Biochemist: How does a small binder grip a helical surface where greasy side chains lie among charged and polar ones? That is the problem posed by this HPt domain-containing protein from Nonlabens.

The target sequence is: MSKNDILELEQLRESFGDDPETFVAVLEMFMQEVPMDYDDLISKMGQEDYYASGLLAHKVKSSYRMLGMEKETLLLQEIEDRAKRKENTHEIPVLFKQFQDGYEEGLKLIMRTIKHLKKKI

The starting 73-residue minibinder is: METEEEIAKRIAGSEKMEKFLEDIEKFKKGEVPVKTVFKSIEDVILEHSGGNPEQAKKILKVLVRLLFYLIKQ

Predicted structure:
């Protein structure tokens, strides 16, 4: 059931061991920074500025890749690739809708993970 | 109490910091996994913390902030 899921943070654990303070620091920085980038992406998508949308997708993708969030990473990668190549750009709004539909659940997963980790501090 | 900006100035230019910056660029390009970046963070911390846990935490916060700033560039 997704309401009880937390992020595994495999690469953070491999690098730092079981270090909840480090994990919280990374996740809280994501929560501080990524929503602003997401708002910018919404704005450029609404303007149908797919060149700028692609640049923003690359930026946001890096943050999701850092946390091992593959579904979000792959959607943003697809948007970036189509924007960069100017190929099948009519699909960019469709891909963005799919990312957007999962966005709030992704944030909830991150927030549950922060809450879980803070119990260990 | 040393500020985050003072820490950033103190650790700037070191060989471990240069590796960290290079690893971020490779990560942005998809050339390395994020664990490569995280390992370089650990190396910077080990080089500059002097075994002091409070210094390690401060350096970590600086490096995480810098990481998110740079992946946006």
């Amino acid at each position: 059931m997704s309401k009880n899921d937390i992020l595994e943070l495999e690469q953070l654990r491999e690098s730092f061991g079981d270090d909840p303070e480090t994990f919280v620091a990374v996740l809280e920085m994501f929560m501080q920074e990524v929503p602003m980038d997401y708002d910018d992406l919404i704005s450029k998508m609404g303007q149908e500025d797919y060149y700028a949308s692609g640049l923003l997708a690359h930026k946001v993708k890096s943050s999701y890749r850092m946390l091992g969030m593959e579904k979000e990473t792959l959607l943003l990668q697809e948007i970036e690739d189509r924007a960069k190549r100017k190929e099948n750009t009519h699909e960019i709004p469709v891909l963005f809708k799919q990312f957007q539909d999962g966005y709030e659940e992704g944030l909830k997963l991150i927030m549950r993970t922060i809450k879980h980790l803070k119990k260990k501090i | 109490m040393e500020t985050e900006e003072e820490i950033a100035k103190r650790i700037a230019g070191s060989e471990k910091m240069e590796k960290f910056l290079e690893d971020i660029e490779k990560f942005k390009k998809g050339e390395v996994p994020v664990k490569t970046v995280f390992k370089s963070i650990e190396d910077v911390i080990l080089e500059h913390s002097g075994g002091n846990p409070e210094q390690a935490k401060k350096i970590l916060k600086v490096l995480v902030r810098l990481l998110f700033y740079l992946i946006k560039q």

Structural biologist: Every structure and ranking here is computed, and none reflects a measured affinity. The site offers nonpolar F16, V26, M29, F30 and M66, alongside acids such as E14, E33 and D37. Each round's swaps are made on the parent, the best design so far, and judged against it.

Biochemist: We begin with K28R and F68R. Binder K28 only grazes target H58, while F68 lies against V26, M29, F30, E33 and M66.

Structural biologist: The variant ranks lower, and its pose shifts. R28 has no lasting contact. R68 rests on target A25 and pairs with E28, but nears the like charge of K118. A charged group probably suits the phenyl ring's greasy patch poorly.

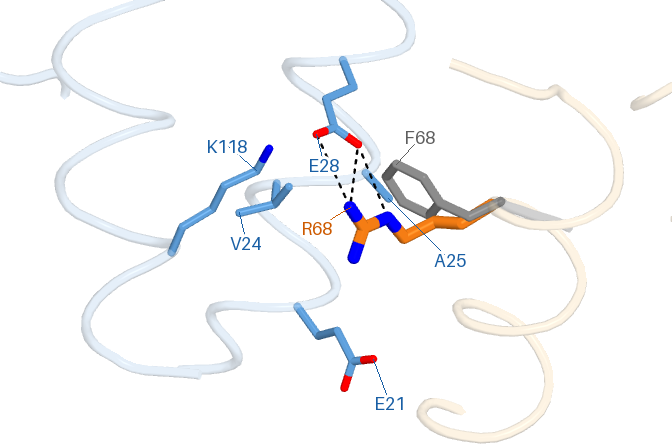
F68R near target A25, E28 and K118, with the old binder overlaid on the new pose (old side chain gray, new orange, target residues blue). Only one of the repeated predictions is pictured each time, with dashes for its possible hydrogen bonds; some don't hold up in repeat predictions, and the text doesn't count them.

Biochemist: What about K35F with L67Y? K35 touches target Q11, hydrogen-bonds to it through the backbone and forms a salt bridge with E14. L67 leans on target M66.

Structural biologist: Predicted affinity falls sharply, and no reliable pose emerges, so there are no new contacts to read. Phenylalanine cannot keep a salt bridge and tyrosine may crowd M66, but either could be responsible.

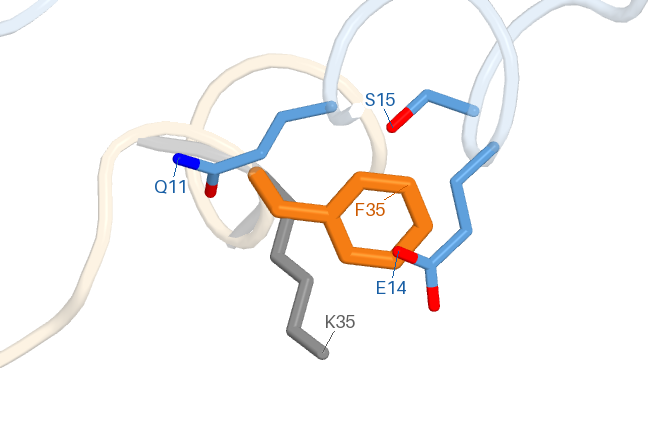
K35F overlaid on the parent's pose, beside target Q11, E14 and S15.

Biochemist: Next come P33A and K72Y. P33 brushes target Q11, and K72 lies along E33 and K59, with salt bridges to E33 and D37.

Structural biologist: That pair ranks lower. A33 skims target R65. Y72 touches E33, D37 and K59 and hydrogen-bonds to S63, but has no charge to offer the acids. Binder K35 also loses its bridge to E14, and V34 its backbone bond to Q11. Lost charge pairing is a plausible cause.

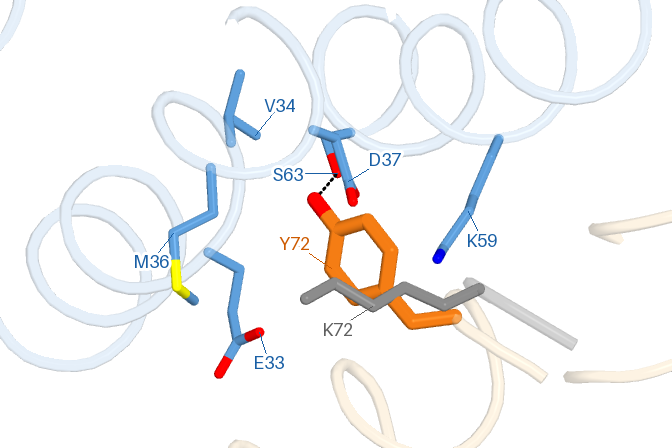
K72Y among target E33, D37, K59 and S63.

Biochemist: And K57N with K72W? K57 sits against target E21 in a salt bridge, and K72 has its bridges to E33 and D37.

Structural biologist: Here predicted affinity drops a long way. N57 hardly reaches E21. W72 lies on target E33 and K59 and hydrogen-bonds to D37, while binder F27, V34 and F68 each give up some contact. Neutralizing both lysines probably costs more than that hydrogen bond returns.

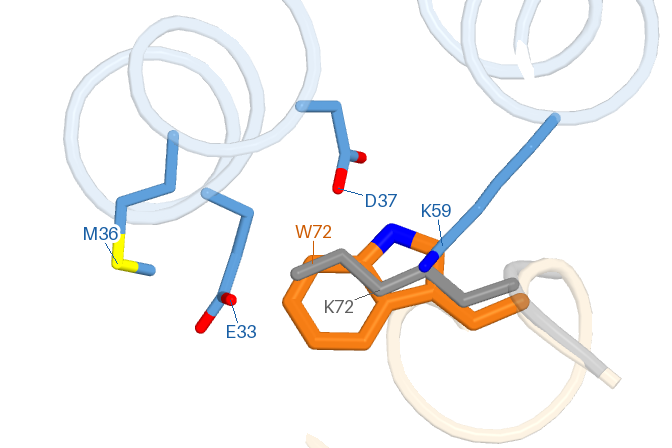
K72W beside target E33, M36, D37 and K59.

Biochemist: Take F27Y and E47K. F27 nestles against target S62, R65 and M66, with a backbone hydrogen bond to R65. E47 has no regular partner.

Structural biologist: The design ranks below the parent. Y27 keeps its hold on R65 and hydrogen-bonds to the backbone of S62 and M66, but no longer nestles against those two. K47 stays free, and binder V32 loses its backbone bond to R65. Close nonpolar fit may matter more here than added hydrogen bonds.

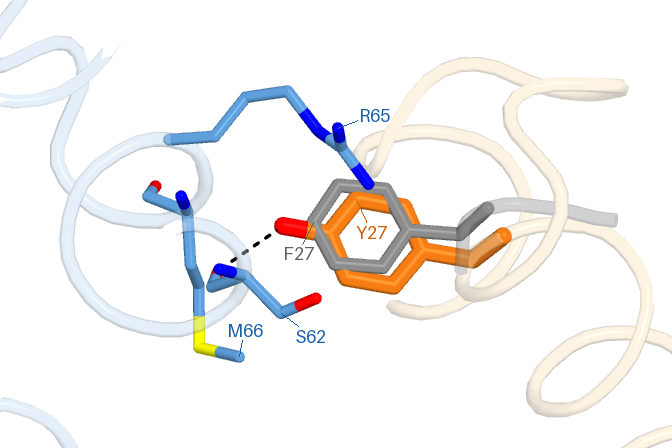
F27Y with target S62, R65 and M66.

Biochemist: Suppose K72Y, at the lysine bridging target E33 and D37, comes with V34I. Binder V34 touches Q11 and M66 and makes a backbone bond to Q11.

Structural biologist: Predicted affinity falls. I34 keeps the touching contacts without the bond, and Y72 again trades salt bridges for a hydrogen bond to target S63. Every variant with an aromatic at 72 has lost ground, suggesting that the charge matters, though none changes that position alone.

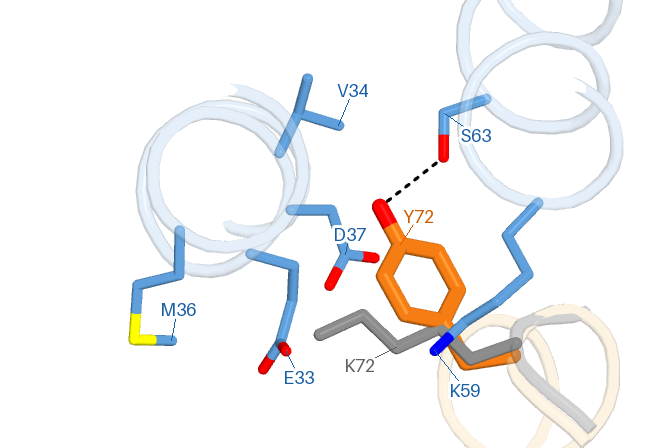
K72Y facing target E33, D37, K59 and S63.

Biochemist: How do L21K and L70Y fare? Neither leucine makes lasting contact with the target.

Structural biologist: This version ranks higher and becomes the parent. Neither new side chain engages the target either. Binder F38 gains contact with target S15, and I71 eases away from S62. These small shifts don't explain the gain.

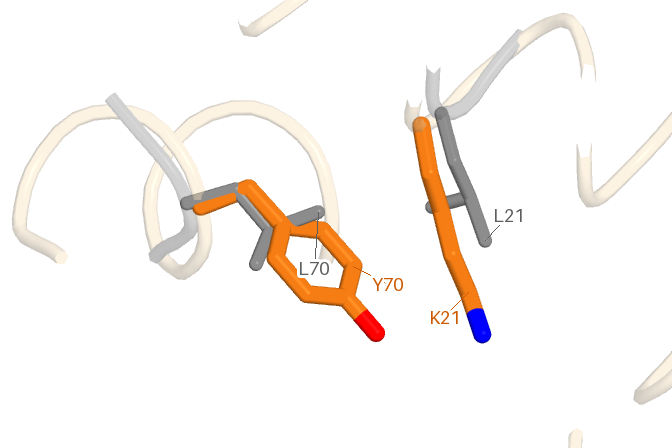
L21K and L70Y, with no target residue near enough to draw.

Biochemist: Now E42R and E47K. E42 rests on target F16, and E47 is still without a partner.

Structural biologist: Predicted affinity rises, so both swaps are carried forward. R42 hydrogen-bonds to the backbone of target S15, while binder F38 lets go of that serine. K47 remains unengaged. The new bond may help, as may replacing acids with bases opposite a site rich in acids, but neither swap is isolated.

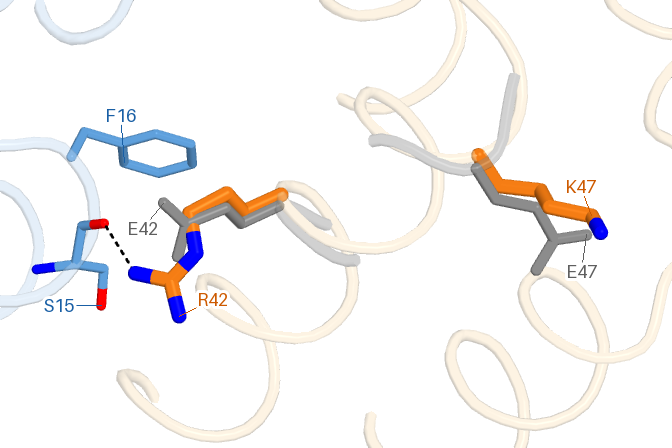
E42R and E47K, shown with target S15 and F16.

Biochemist: What of K35H and F68M? K35 holds target Q11 and E14, and in this parent F68 covers M29, F30, E33 and M66.

Structural biologist: They rank far lower. H35 turns to target S15, touching it and making a backbone hydrogen bond, and the E14 bridge is gone. M68 keeps the ring's other neighbours but misses F30. Both losses could contribute: methionine is greasy, yet lacks a ring's broad face.

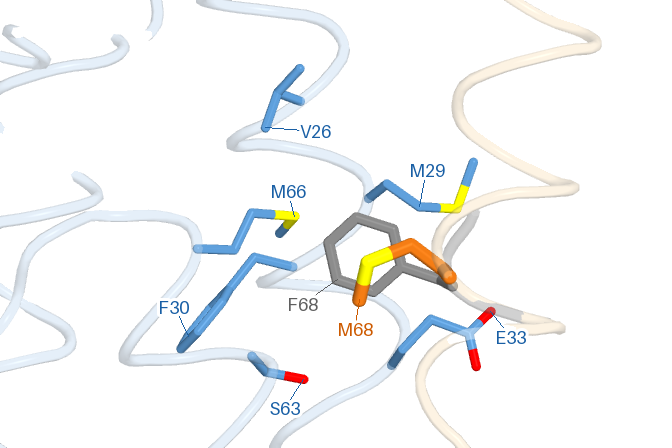
F68M among target M29, F30, E33 and M66.

Biochemist: Consider I41V with F68R. I41 presses on target F16, and F68 occupies the patch around M29, F30 and M66.

Structural biologist: The fall in predicted affinity is steep, and the binder finds no dependable placement. Arginine at 68 has now featured in two setbacks, consistent with that patch disfavoring charge. The shorter valine may also loosen the contact with F16.

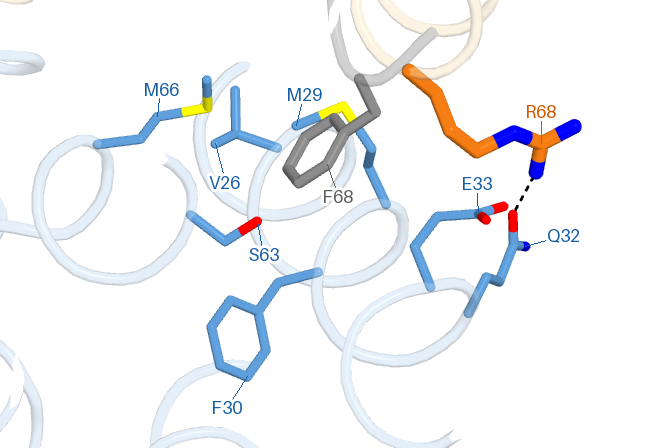
F68R with target V26, M29, F30, E33 and M66.

Biochemist: Then R65N and I71L? The binder's R65 just reaches target M29, and I71 lightly brushes K59, S62, S63 and M66.

Structural biologist: The ranking is essentially unchanged, and the parent stays. N65 settles against M29 and L71 against M66, while binder K35 loses its hold on target Q11. Perhaps gains and losses cancel, or these lightly engaged positions simply tolerate such swaps.

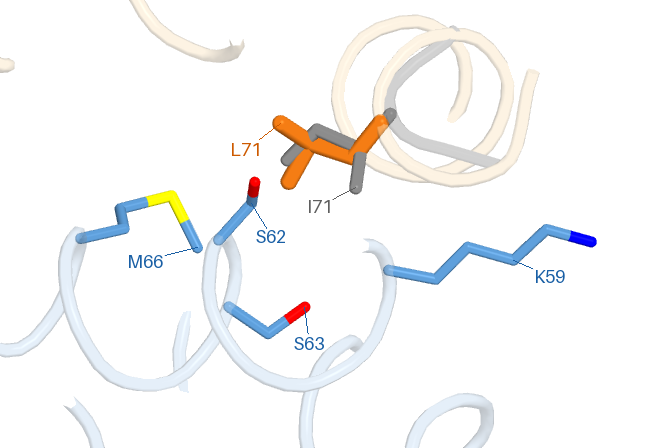
I71L near target K59, S62, S63 and M66.

Biochemist: Next are K28Y and F38I. K28 skims target H58, S62 and R65, while F38 fits among Q11, L12, F16 and M66.

Structural biologist: This variant ranks much lower. Y28 rests on H58 and hydrogen-bonds to it. I38 touches F16 and T22 but leaves Q11, L12 and M66, and binder I41 comes off F16. A smaller, branched side chain probably cannot span the space that the ring fills.

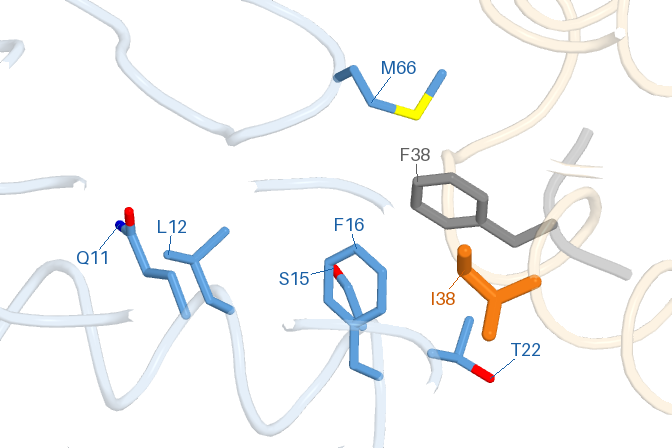
F38I amid target Q11, L12, F16, T22 and M66.

Biochemist: What happens with L60Q and L67E? L60 lies on target T22, and L67 on M66.

Structural biologist: Predicted affinity falls heavily. Both contacts survive, and Q60 even adds a hydrogen bond to T22, so lost contacts aren't the explanation. The likelier cost is stripping water from polar groups, especially a carboxylate placed against methionine.

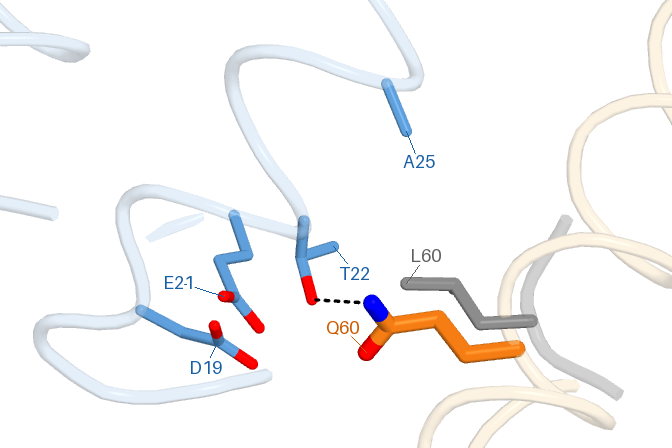
L60Q beside target D19, E21, T22 and A25.

Biochemist: And G30F with R65L? Binder G30, in a loop, is barely within reach of target R65. The binder's own R65 grazes M29.

Structural biologist: Lower than the parent. F30 lies against target K61 and R65, and L65 against M29, so the added contact doesn't account for the result. The loop may need backbone angles that glycine adopts easily, but that is conjecture.

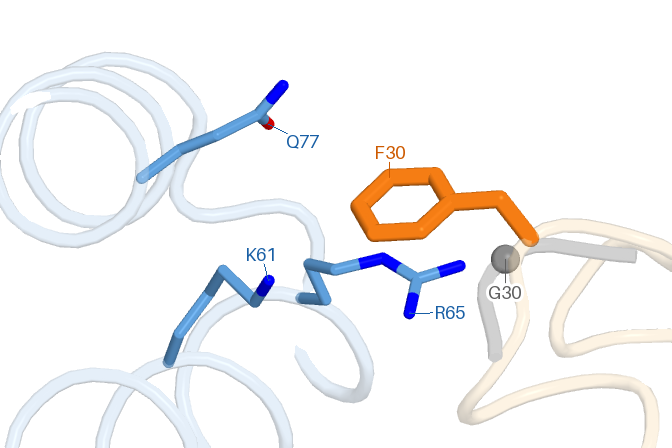
G30F alongside target K61, R65 and Q77.

Biochemist: How about V64A and R65S? V64 sits among target A25, V26 and M29, with binder R65 at the fringe of M29.

Structural biologist: Predicted affinity takes a large fall. A64 retains only A25, and S65 still scarcely meets M29. Since a variant with asparagine at 65 holds level, I suspect the gap left by shrinking valine, though serine could also weaken the helix.

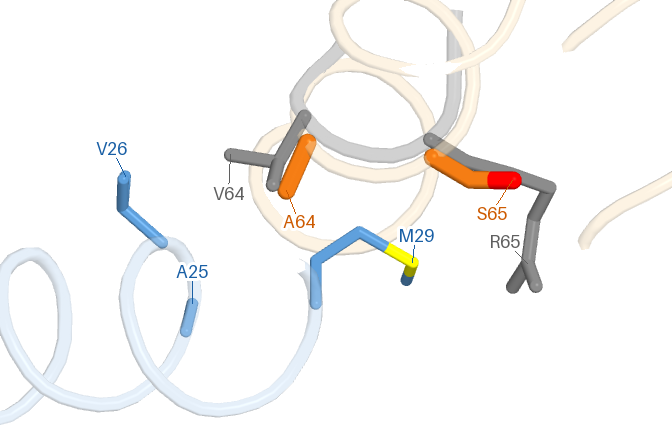
V64A and R65S opposite target A25, V26 and M29.

Biochemist: Now V32I and P33D, both in the binder's loop. V32 has slight contact with target R65, and P33 with Q11.

Structural biologist: The design ranks about level, so the parent is kept. I32 makes a backbone hydrogen bond to R65, and D33 hydrogen-bonds to Q11. Such bonds at the rim may be worth little more than the bonds to water they replace.

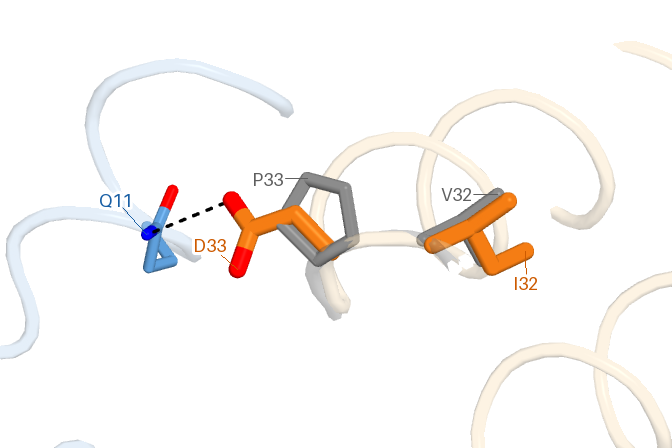
P33D and V32I, shown with target Q11.

Biochemist: What do I41L and L67F do? I41 meets target F16, and L67 meets M66.

Structural biologist: They send the ranking far down. L41 and F67 keep the same partners, and binder V34 and K57 even gain contacts, so the contacts offer no clear reason. Shape may matter: variants with tyrosine, glutamate or phenylalanine at 67 all do badly, as do both altered at 41, always with another swap present.

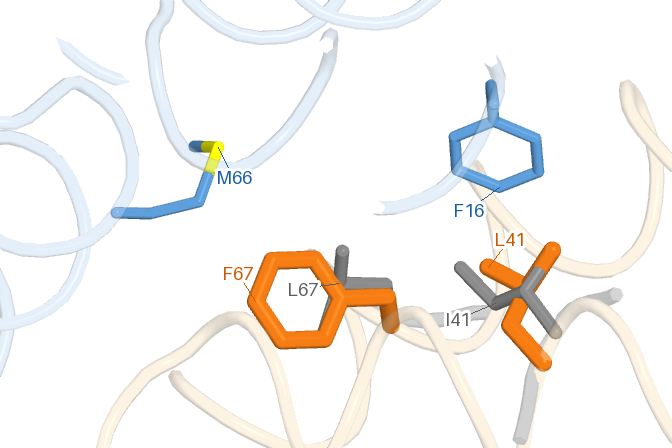
I41L and L67F against target F16 and M66.

Biochemist: And M1S with F38Y? M1 has no stable contact with the target, and F38 is surrounded by Q11, L12, F16 and M66.

Structural biologist: Predicted affinity rises, and both swaps are kept. S1 stays clear of the target. Y38 preserves the contacts with Q11, L12 and F16 and now hydrogen-bonds to the backbone of M66, although binder K35 slips off Q11. The likely benefit is an intact ring whose hydroxyl finds a partner, but M1S cannot be ruled out.

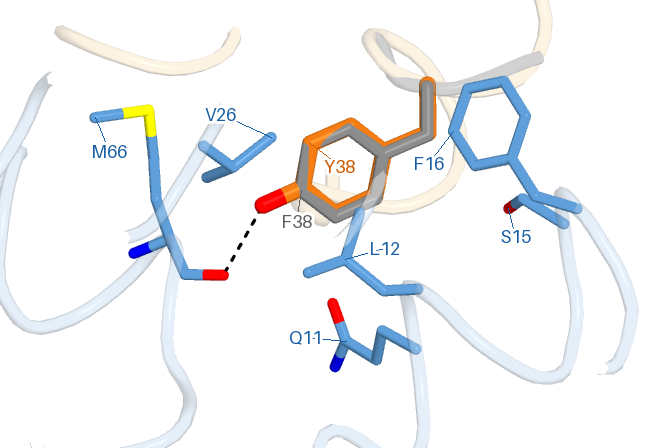
F38Y with target Q11, L12, F16 and M66.

Biochemist: Which design comes out best overall?

Structural biologist: That one, carrying M1S, L21K, F38Y, E42R, E47K and L70Y. It ranks far above the start, and its interface is predicted with confidence.

Its sequence is: SETEEEIAKRIAGSEKMEKFKEDIEKFKKGEVPVKTVYKSIRDVILKHSGGNPEQAKKILKVLVRLLFYYIKQ

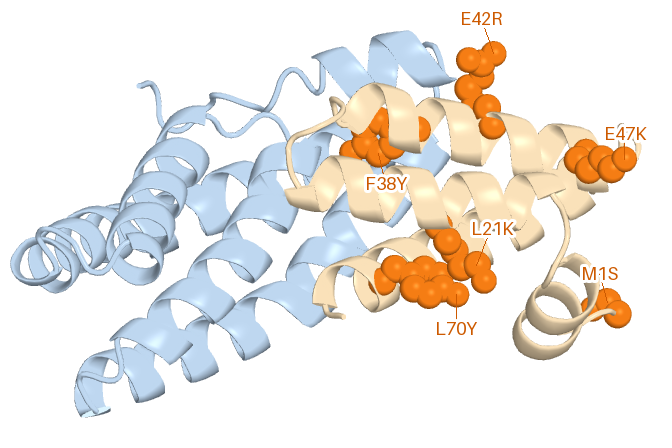
The whole final complex, with the target pale blue, the binder pale orange and side chains that differ from the start as orange spheres.

Biochemist: So what does this target want from a binder?

Structural biologist: With the caution that the swaps come in pairs, the predictions favor a closely fitted nonpolar centre. On the binder, that means phenylalanine at 68 over target M29, F30 and M66, phenylalanine at 27 against S62, R65 and M66, and a ring at 38, preferably tyrosine, by L12 and F16. Aliphatic side chains complete it: V34 and L67 on target M66, I41 on F16, L60 on T22, and V64 on A25, V26 and M29.

Around that centre they favor positive side chains, with binder K35 pairing with target E14, K57 with E21, and K72 with E33 and D37, while R42 bonds to the S15 backbone. Binder positions 32, 33 and 71 seem more forgiving.

The predictions argue against putting charge into the greasy centre, shrinking or reshaping its side chains, and trading the lysines' salt bridges for neutral contacts. An extra hydrogen bond looks most useful when the existing fit survives.